Student: Which surface of the target does this binder cover? The target is a DUF5753 domain-containing protein from Streptomyces, perhaps just one domain of it. The binder is a nanobody, a single antibody domain, and residues are numbered straight along each chain.
Target sequence: MTTQGQGTHHFVLTLEKPGQFSMTQEGTFTSPPGSTRQDAYVAIYRSVTEQDPHLRGASVGFLQLEPNQL
Starting binder sequence: QVQLQESGGGLVQAGGSLRLSCTVSGRVSDDYLVGWFRQAAGKGREFVAAMKVGRNGAYHTDSVKGRFTISKDSAKNTMYLQMNSLKPEDTAVYYCAHTNKTGYPIKPEDVANWGQGTQVTVSS

Predicted structure:
Amino acid sequence: MTTQGQGTHHFVLTLEKPGQFSMTQEGTFTSPPGSTRQDAYVAIYRSVTEQDPHLRGASVGFLQLEPNQL
Amino acid sequence: QVQLQESGGGLVQAGGSLRLSCTVSGRVSDDYLVGWFRQAAGKGREFVAAMKVGRNGAYHTDSVKGRFTISKDSAKNTMYLQMNSLKPEDTAVYYCAHTNKTGYPIKPEDVANWGQGTQVTVSS
């Protein structure tokens, strides 16, 4: 039986360029074995900023990362 | 062809709230943005907020951060702008807009289709 299409963790990320805009995105993410929260932060930030290169250099205003399973 | 219809504008006292609606007809790519610009008297149109059609990403200009919230009801093909804590400087014609770009910067020249506009007036 295959797993559902959701990752092992849920995230909410807000990126900001002060004086310009903010962007908030949520989604799921699967942590590789042995990952740390810092590894996940880097991966999520890269994934989101690659979707919109104009977000490069934006500050993290908020990050929530929790197991997706309740 | 994509068509956009706004509603919900009006006169409100400072500190008050309004909710704008934009009904979208026609097809918009899931990666493109639908959202709101505004134009104060004597000024150009400026970006306010937008969402990707098929994703859970939302952009807001800093001047409305924490006060305005963009949302969508995909079953009704409708985008909403909830405007709270309104200030006199929010007075403008608000335009629903559909972009031909997938992210920021969101400029008037990136807009493929404009709505007709709805007036929001905030009295002091």
């Amino acid at each position: 039986m295959t797993t559902q299409g959701q990752g092992t963790h849920h995230f909410v990320l807000t990126l900001e360029k002060p004086g310009q805009f903010s962007m908030t995105q949520e989604g799921t993410f699967t942590s590789p074995p042995g990952s740390t929260r810092q590894d996940a932060y880097v991966a999520i930030y890269r994934s989101v900023t690659e979707q919109d290169p104009h977000l490069r250099g934006a500050s993290v205003g908020f990050l929530q990362l929790e197991p997706n399973q309740l | 062809q994509v068509q956009l219809q706004e509603s919900g504008g009006g006169l409100v006292q400072a500190g008050g709230s309004l909710r704008l609606s934009c009904t979208v007809s026609g097809r918009v790519s899931d990666d493109y943005l639908v959202g709101w610009f505004r134009q104060a008297a004597g000024k150009g149109r400026e970006f306010v907020a937008a969402m990707k059609v098929g994703r859970n990403g939302a952009y807001h200009t800093d001047s409305v951060k924490g006060r305005f919230t963009i949302s969508k009801d995909s079953a009704k093909n409708t985008m909403y702008l909830q405007m709270n804590s309104l200030k006199p400087e929010d007075t403008a014609v608000y335009y629903c807009a559909h972009t031909n770009k997938t992210g920021y910067p969101i400029k008037p020249e990136d807009v493929a289709n404009w709505g007709q506009g709805t007036q929001v007036t905030v009295s002091s």

Tutor: It covers two patches. One is a strand-rich stretch of the target, E16 to E26, with greasy F21 and M23, acidic E16 and E26, and exposed backbone. The other runs from Q51 to L55 and includes acidic D52. The binder's CDR2 and the framework just after it line up with the strand: A58 and H60 pair backbone to backbone with the target's T24 and S22, D62 reaches the backbone around Q20, and K65 forms a salt bridge with E16. CDR3 covers the second patch. Keep in mind that the complexes are models and the binding outcomes are predictions made from them, not measurements.

Student: Let's start with Y59, near the end of CDR2. Is the Y59F mutant a stronger or weaker binder than the starting design?

Tutor: Weaker, by prediction, so the starting design remains the current lead. Y59 lies against the target's F21 and M23 and hydrogen-bonds to D52. The model gives no reliable placement for F59, but phenylalanine is tyrosine without the hydroxyl, so the likely cost is the bond to D52.

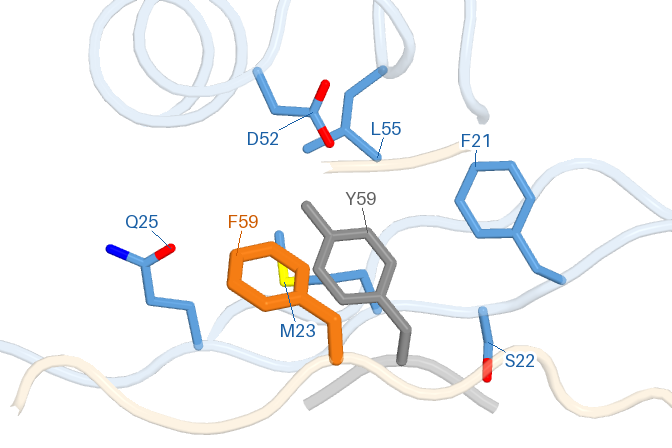
Close-up of Y59F laid onto the earlier design's pose, with the old side chain gray, the new one orange and target residues including F21, M23 and D52 blue. Here and below, any dashes link polar atoms that lie close in one sampled model; a bond that most other predictions lack is treated as absent in the text.

Student: Evaluate the effect of Y59R on the affinity of the binder for the target.

Tutor: Predicted affinity decreases, and the lead is unchanged. Arginine's positive charge might seem a good match for D52 on the target, but the model can't place it with confidence. A plausible reason is that arginine has no aromatic ring to lay against F21 and M23.

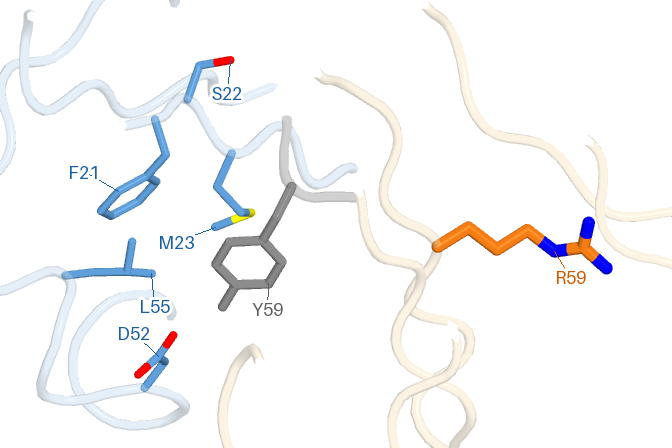
Close-up of Y59R laid onto the earlier design's pose, near target residues F21, M23 and D52.

Student: Now CDR3. Does the binder bind the target better with K107P?

Tutor: No, the prediction is worse, and K107 stays. K107 has no lasting contact with the target, so no lost contact explains the result, and P107's own position is uncertain. Proline is rigid, so it may disturb the loop's shape, but that is only an inference.

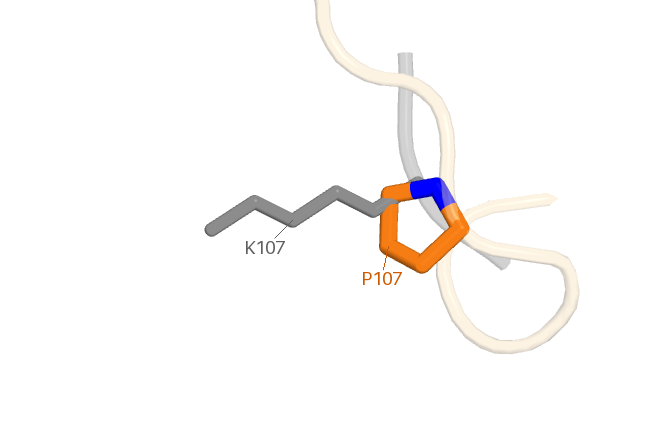
Close-up of K107P, with no target residue close enough to be drawn.

Student: What is the expected affinity change for the P105Q mutant, also in CDR3?

Tutor: A decrease, so P105 is kept. It rests against the target's H54, whereas Q105 has no dependable modelled position. Glutamine is flexible and lacks proline's compact ring, which may be what suits this spot.

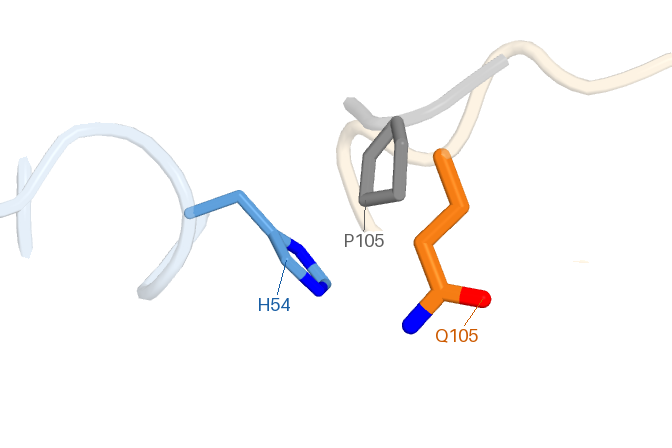
Close-up of P105Q laid onto the earlier design's pose, near target residue H54.

Student: Were the binder to carry G103R, Y104F and P105I together, how would it fare against the current lead?

Tutor: Likely worse, so none of the three is adopted. In the lead, G103 only grazes the target's D52, Y104 lies on F21 and uses its backbone to hydrogen-bond with D52 and H54, and P105 covers H54. None of the replacements is placed reliably. The contacts don't show which substitution does the harm, and an arginine near an acidic residue is no obvious mistake.

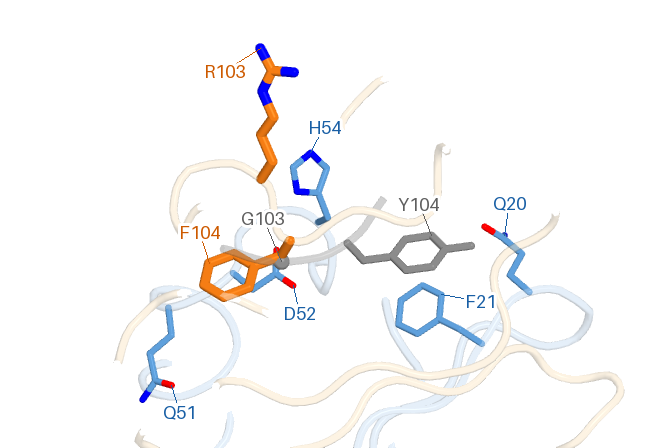
Close-up of Y104F and G103R laid onto the earlier design's pose, near target residues F21, Q51, D52 and H54.

Student: Does combining Y59L, Y104F and P105Q sacrifice binding strength?

Tutor: Yes, strength is predicted to drop, and the lead stands. All three new side chains are modelled without confidence. Leucine at 59 has neither the ring nor the hydroxyl that tyrosine offers F21, M23 and D52 on the target, which may contribute. Y59L is never separated from its partners here, though, so it can't take all the blame.

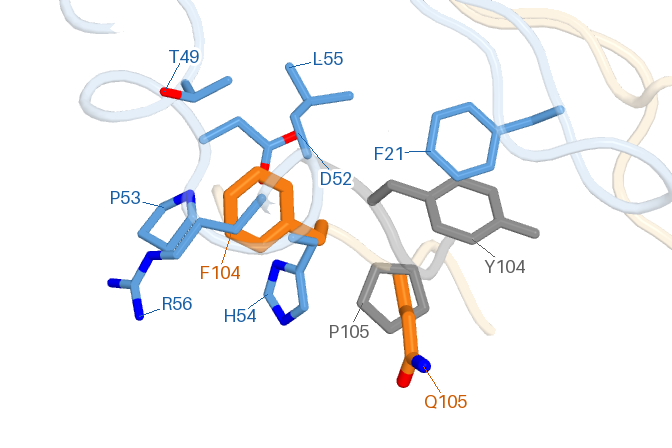
Close-up of Y104F and P105Q laid onto the earlier design's pose, near target residues F21, D52, H54 and L55.

Student: Is the mutant with K52L, A58G and G103L a stronger or weaker binder than the current lead? That touches both CDR2 and CDR3.

Tutor: Weaker, according to the prediction, so all three are dropped. K52 has only a glancing contact with the target's Q51, G103 a similar one with D52, and A58 pairs through its backbone with T24. The model is unsure where any replacement sits. Leucines at 52 and 103 would put greasy side chains near polar Q51 and D52, a poor match in principle, but the three effects can't be separated.

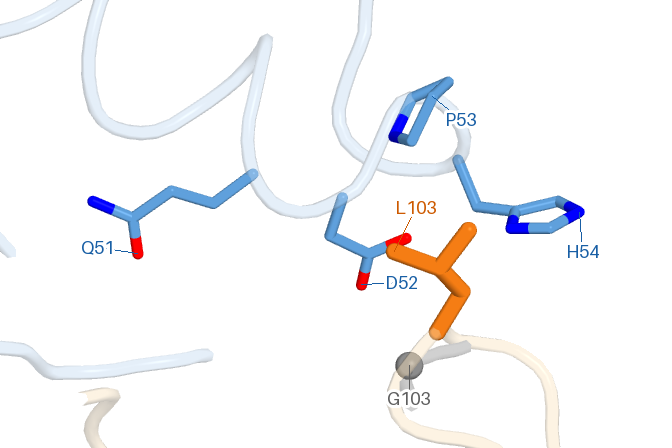
Close-up of G103L laid onto the earlier design's pose, near target residues Q51, D52 and H54.

Student: Evaluate the effect of Y59L, Y104F and P105T on the binder's affinity for the target.

Tutor: Affinity is expected to fall, and the starting design is still the lead. This is the earlier Y59L and Y104F pair with threonine at 105 instead of glutamine. Again, no new side chain has a trustworthy position. Threonine is smaller than glutamine but also lacks proline's ring, so neither version restores what P105 gives against H54.

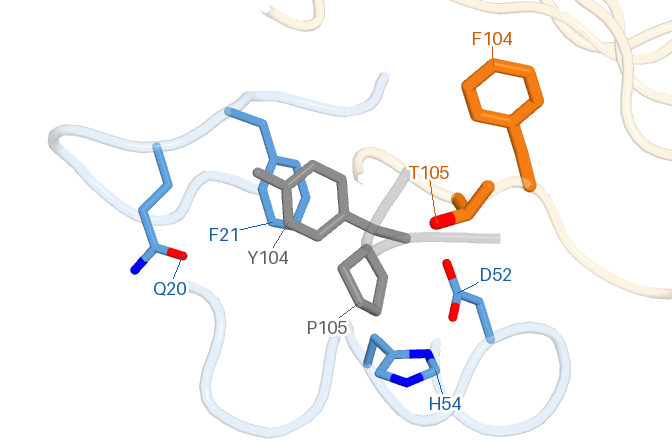
Close-up of Y104F and P105T laid onto the earlier design's pose, near target residues F21, D52 and H54.

Student: Does the binder bind the target better with P105L alone?

Tutor: No, it is predicted to bind worse, so proline stays. P105 covers the target's H54, and L105 can't be placed with confidence. Leucine is at least as greasy as proline, so greasiness alone doesn't seem to be enough here. The rigid ring may matter more.

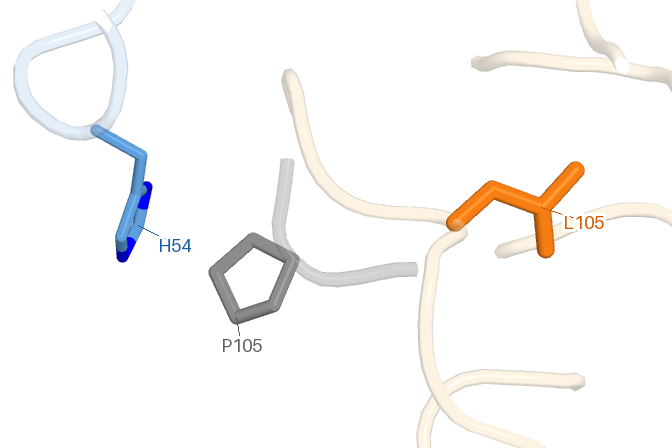
Close-up of P105L laid onto the earlier design's pose, near target residue H54.

Student: What is the expected affinity change for the mutant carrying K52Y, N56S and K107R?

Tutor: A large increase. All three substitutions are carried forward, and this mutant becomes the current lead. Y52 now brushes D52 as well as Q51 on the target. N56 had hydrogen-bonded to E26 and lain against it, while S56 bonds to E26's backbone. R107, like K107, has no steady contact. These modest changes don't fully explain so large a gain, and the three shares can't be told apart.

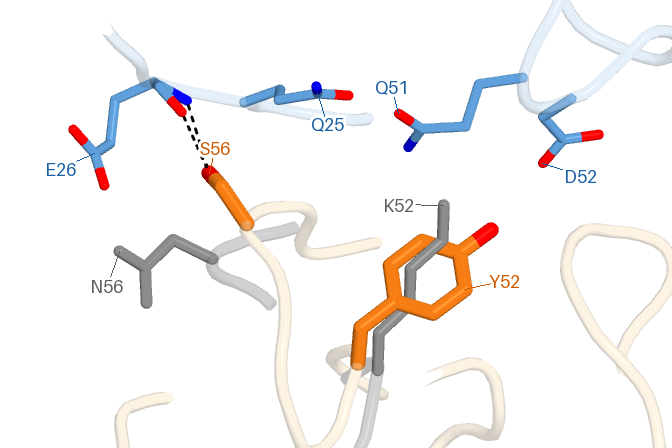
Close-up of N56S and K52Y, near target residues Q25, E26, Q51 and D52.

Student: Were this new lead to carry G57A, in the middle of CDR2, how would it fare?

Tutor: Likely better, so G57A is carried forward too. G57 only skims the target's M23, T24 and Q25, while A57 sits firmly against M23 and Q25. Alanine's extra methyl group is a likely reason. Nearby, R55 gains a hydrogen bond to Q25, and S56 now pairs with E26 through both backbone and side chain.

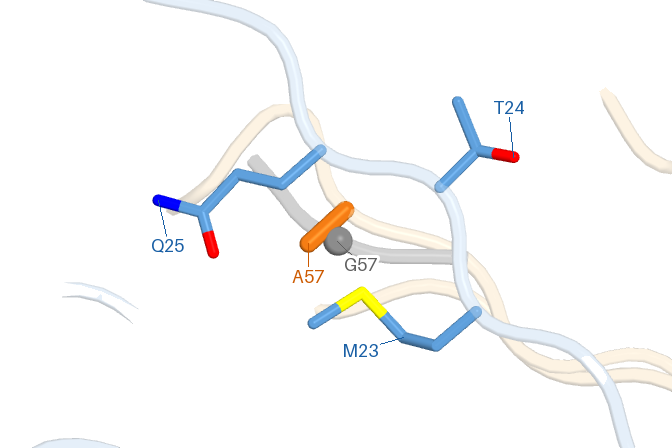
Close-up of G57A, near target residues M23, T24 and Q25.

Student: Does P105I sacrifice binding strength in this lead?

Tutor: Yes, and the predicted loss is large, so P105 stays. It still rests on the target's H54, and I105 gets no reliable placement. Isoleucine is greasy but has no ring, so the inference drawn from leucine fits here too.

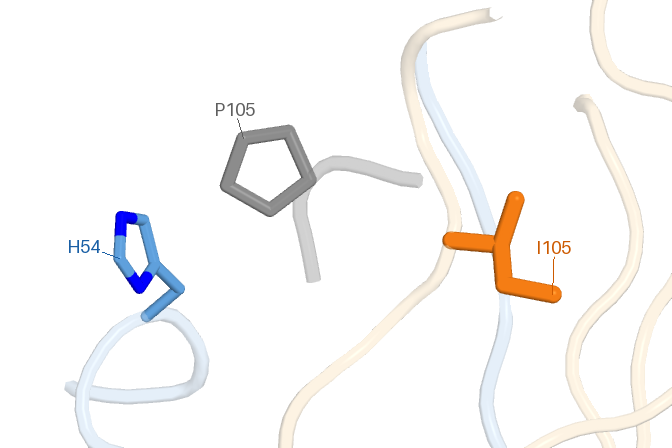
Close-up of P105I laid onto the earlier design's pose, near target residue H54.

Student: Is the R55K, A58V and P105T mutant a stronger or weaker binder than the current lead?

Tutor: Far weaker, by prediction, and the lead is unchanged. R55 bonds to the target's Q25 and Q51 and forms a salt bridge with D52, while K55 merely grazes Q51. Both residues are positive, so charge alone doesn't appear to secure these contacts. V58 keeps the backbone pairing with T24, and T105 only skims H54. Y52 also loses its contacts with D52, and Y104 comes away from F21. No single substitution can be held responsible.

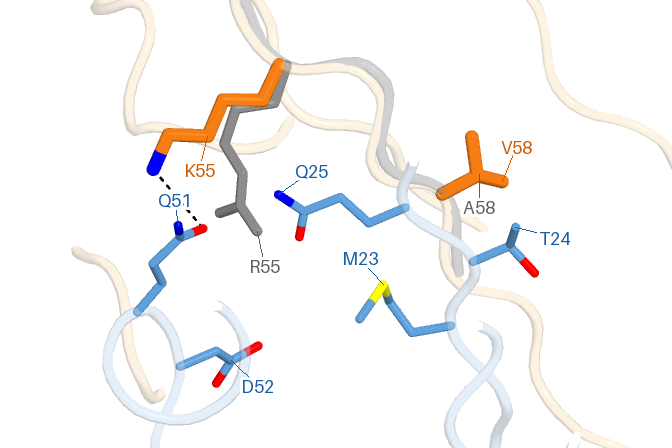
Close-up of R55K and A58V, near target residues M23, Q25, Q51 and D52.

Student: Evaluate the effect of S56H, A58L and Y59F on the affinity of the binder for the target.

Tutor: A large predicted decrease, so none is kept. H56 holds every contact S56 makes with the target's E26, and L58 still pairs with T24. The visible loss is at 59: F59 stays on F21 and M23 but gives up the hydrogen bond to D52 and the contact with L55. The missing hydroxyl probably contributes, as it may have when Y59F was tried alone, but the other two substitutions could also do harm.

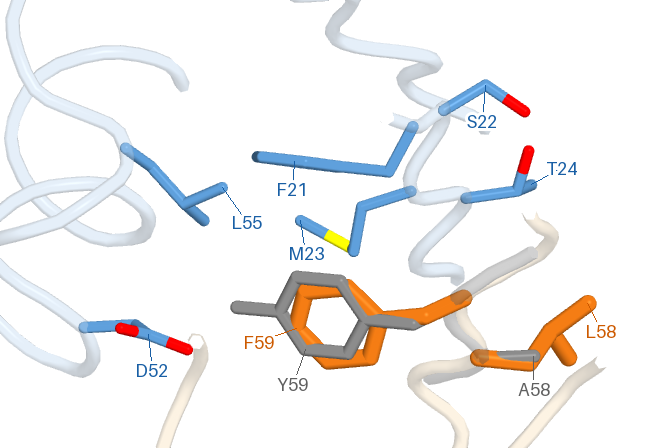
Close-up of Y59F and A58L, near target residues F21, M23, T24, D52 and L55.

Student: Does the binder bind the target better with Y52K, S56N and N100G? The first two bring back the starting residues.

Tutor: No, it is predicted to be much worse, and the lead keeps Y52, S56 and N100. Y52 hydrogen-bonds to the target's D52 and lies against it, while K52 only brushes Q51. N56 matches S56's contacts with E26, and position 100 touches nothing steadily in either form. R55 also loses its salt bridge with D52. Lysine's opposite charge evidently doesn't hold D52 in the model, so tyrosine's ring may be what helps. The result remains a joint one.

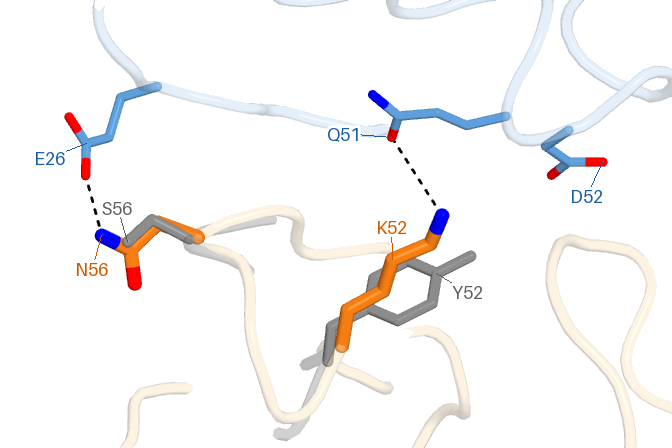
Close-up of S56N and Y52K, near target residues E26, Q51 and D52.

Student: What is the expected affinity change for the A58P mutant?

Tutor: A large decrease, so A58 stays. Its backbone pairs with that of T24 on the target's strand, and P58 can't be positioned reliably. Proline's ring restricts the backbone, which probably disrupts that pairing.

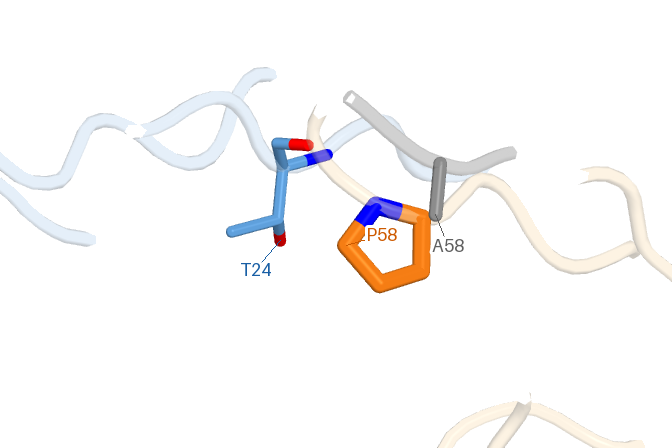
Close-up of A58P laid onto the earlier design's pose, near target residue T24.

Student: Were the binder to carry Y52N, Y59L and Y104V, three tyrosines replaced at once, how would it fare?

Tutor: Likely far worse than the lead, which stands. Y52 contacts the target's D52; Y59 covers F21, M23 and L55 and bonds to D52; Y104 lies on F21 and pairs with H54 through its backbone. None of the replacements has a confident position. All three lose an aromatic ring, a plausible shared cause, though their separate costs are unknown.

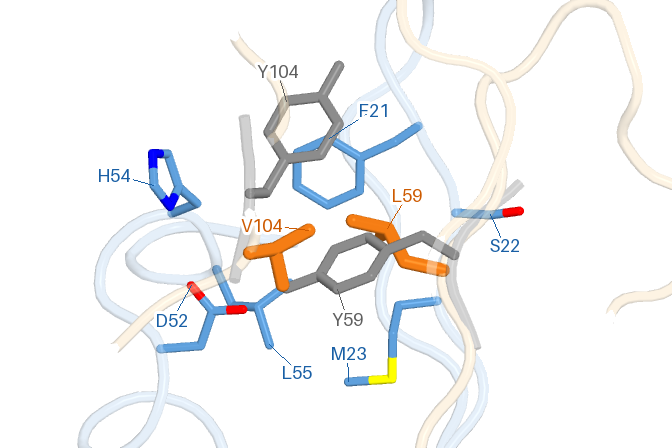
Close-up of Y59L and Y104V, near target residues F21, M23, D52, H54 and L55.

Student: Does Y32N, over in CDR1, sacrifice binding strength?

Tutor: No, strength is predicted to be about the same, and the lead keeps Y32. Neither residue has a steady contact with the target, which fits the result. Elsewhere, T61 gains a bond to the backbone of Q20, and Y104 takes over from P105 against H54.

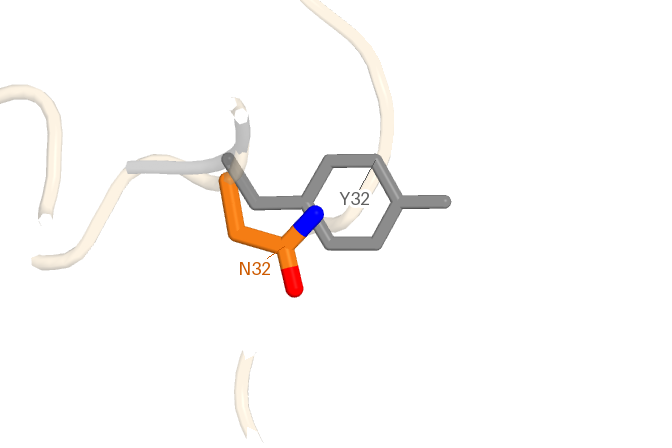
Close-up of Y32N, with no target residue close enough to be drawn.

Student: So which design comes out best overall?

Tutor: The starting design plus K52Y, N56S, K107R and G57A. It is predicted to bind far better than the start, though its modelled interface deserves only moderate confidence.
Final binder sequence: QVQLQESGGGLVQAGGSLRLSCTVSGRVSDDYLVGWFRQAAGKGREFVAAMYVGRSAAYHTDSVKGRFTISKDSAKNTMYLQMNSLKPEDTAVYYCAHTNKTGYPIRPEDVANWGQGTQVTVSS

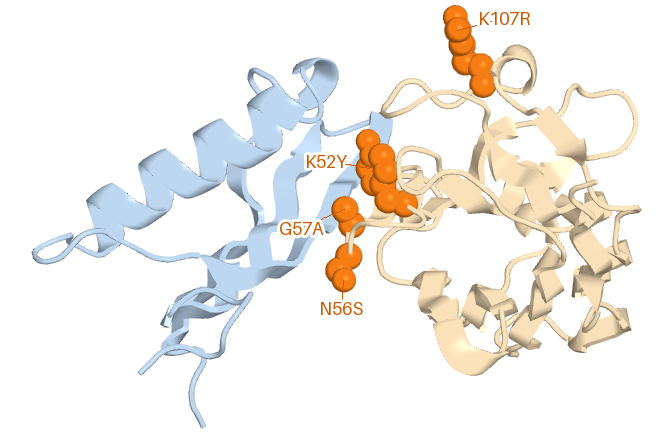
The whole final complex, with the target pale blue, the binder pale orange and the side chains that differ from the start shown as orange spheres.

Student: What does this target want from a binder, then?

Tutor: The predictions favor a CDR2 that follows the target's strand closely and reaches across to D52. Position 59 wants tyrosine, with a ring for F21 and M23 and a hydroxyl for D52: phenylalanine and arginine each fail alone, and leucine fails in every combination tried. Position 57 favors alanine over glycine, the one gain traced to a single substitution. Position 58 needs a backbone free to pair with T24, so avoid proline. Glycine, valine and leucine there appear only in weaker combinations, so their own effects are unknown.

Tyrosine at 52 and serine at 56 look favorable near D52 and E26, but both arrived together with K107R, so their shares are uncertain. Arginine at 55 makes more contacts than lysine, though that swap was never tested alone. In CDR3, keep proline at 105 against H54: glutamine, leucine and isoleucine each weaken the prediction alone, and threonine appears only in weaker sets. Keep tyrosine at 104 as a precaution, since it was changed only alongside other residues. Avoid proline at 107, even though that position touches nothing.

H60, D62 and K65 also hold the strand in the model, through S22, the backbone near Q20, and E16. They were never varied, so keeping them is sensible but untested. Position 32, away from the contacts, seems to tolerate asparagine.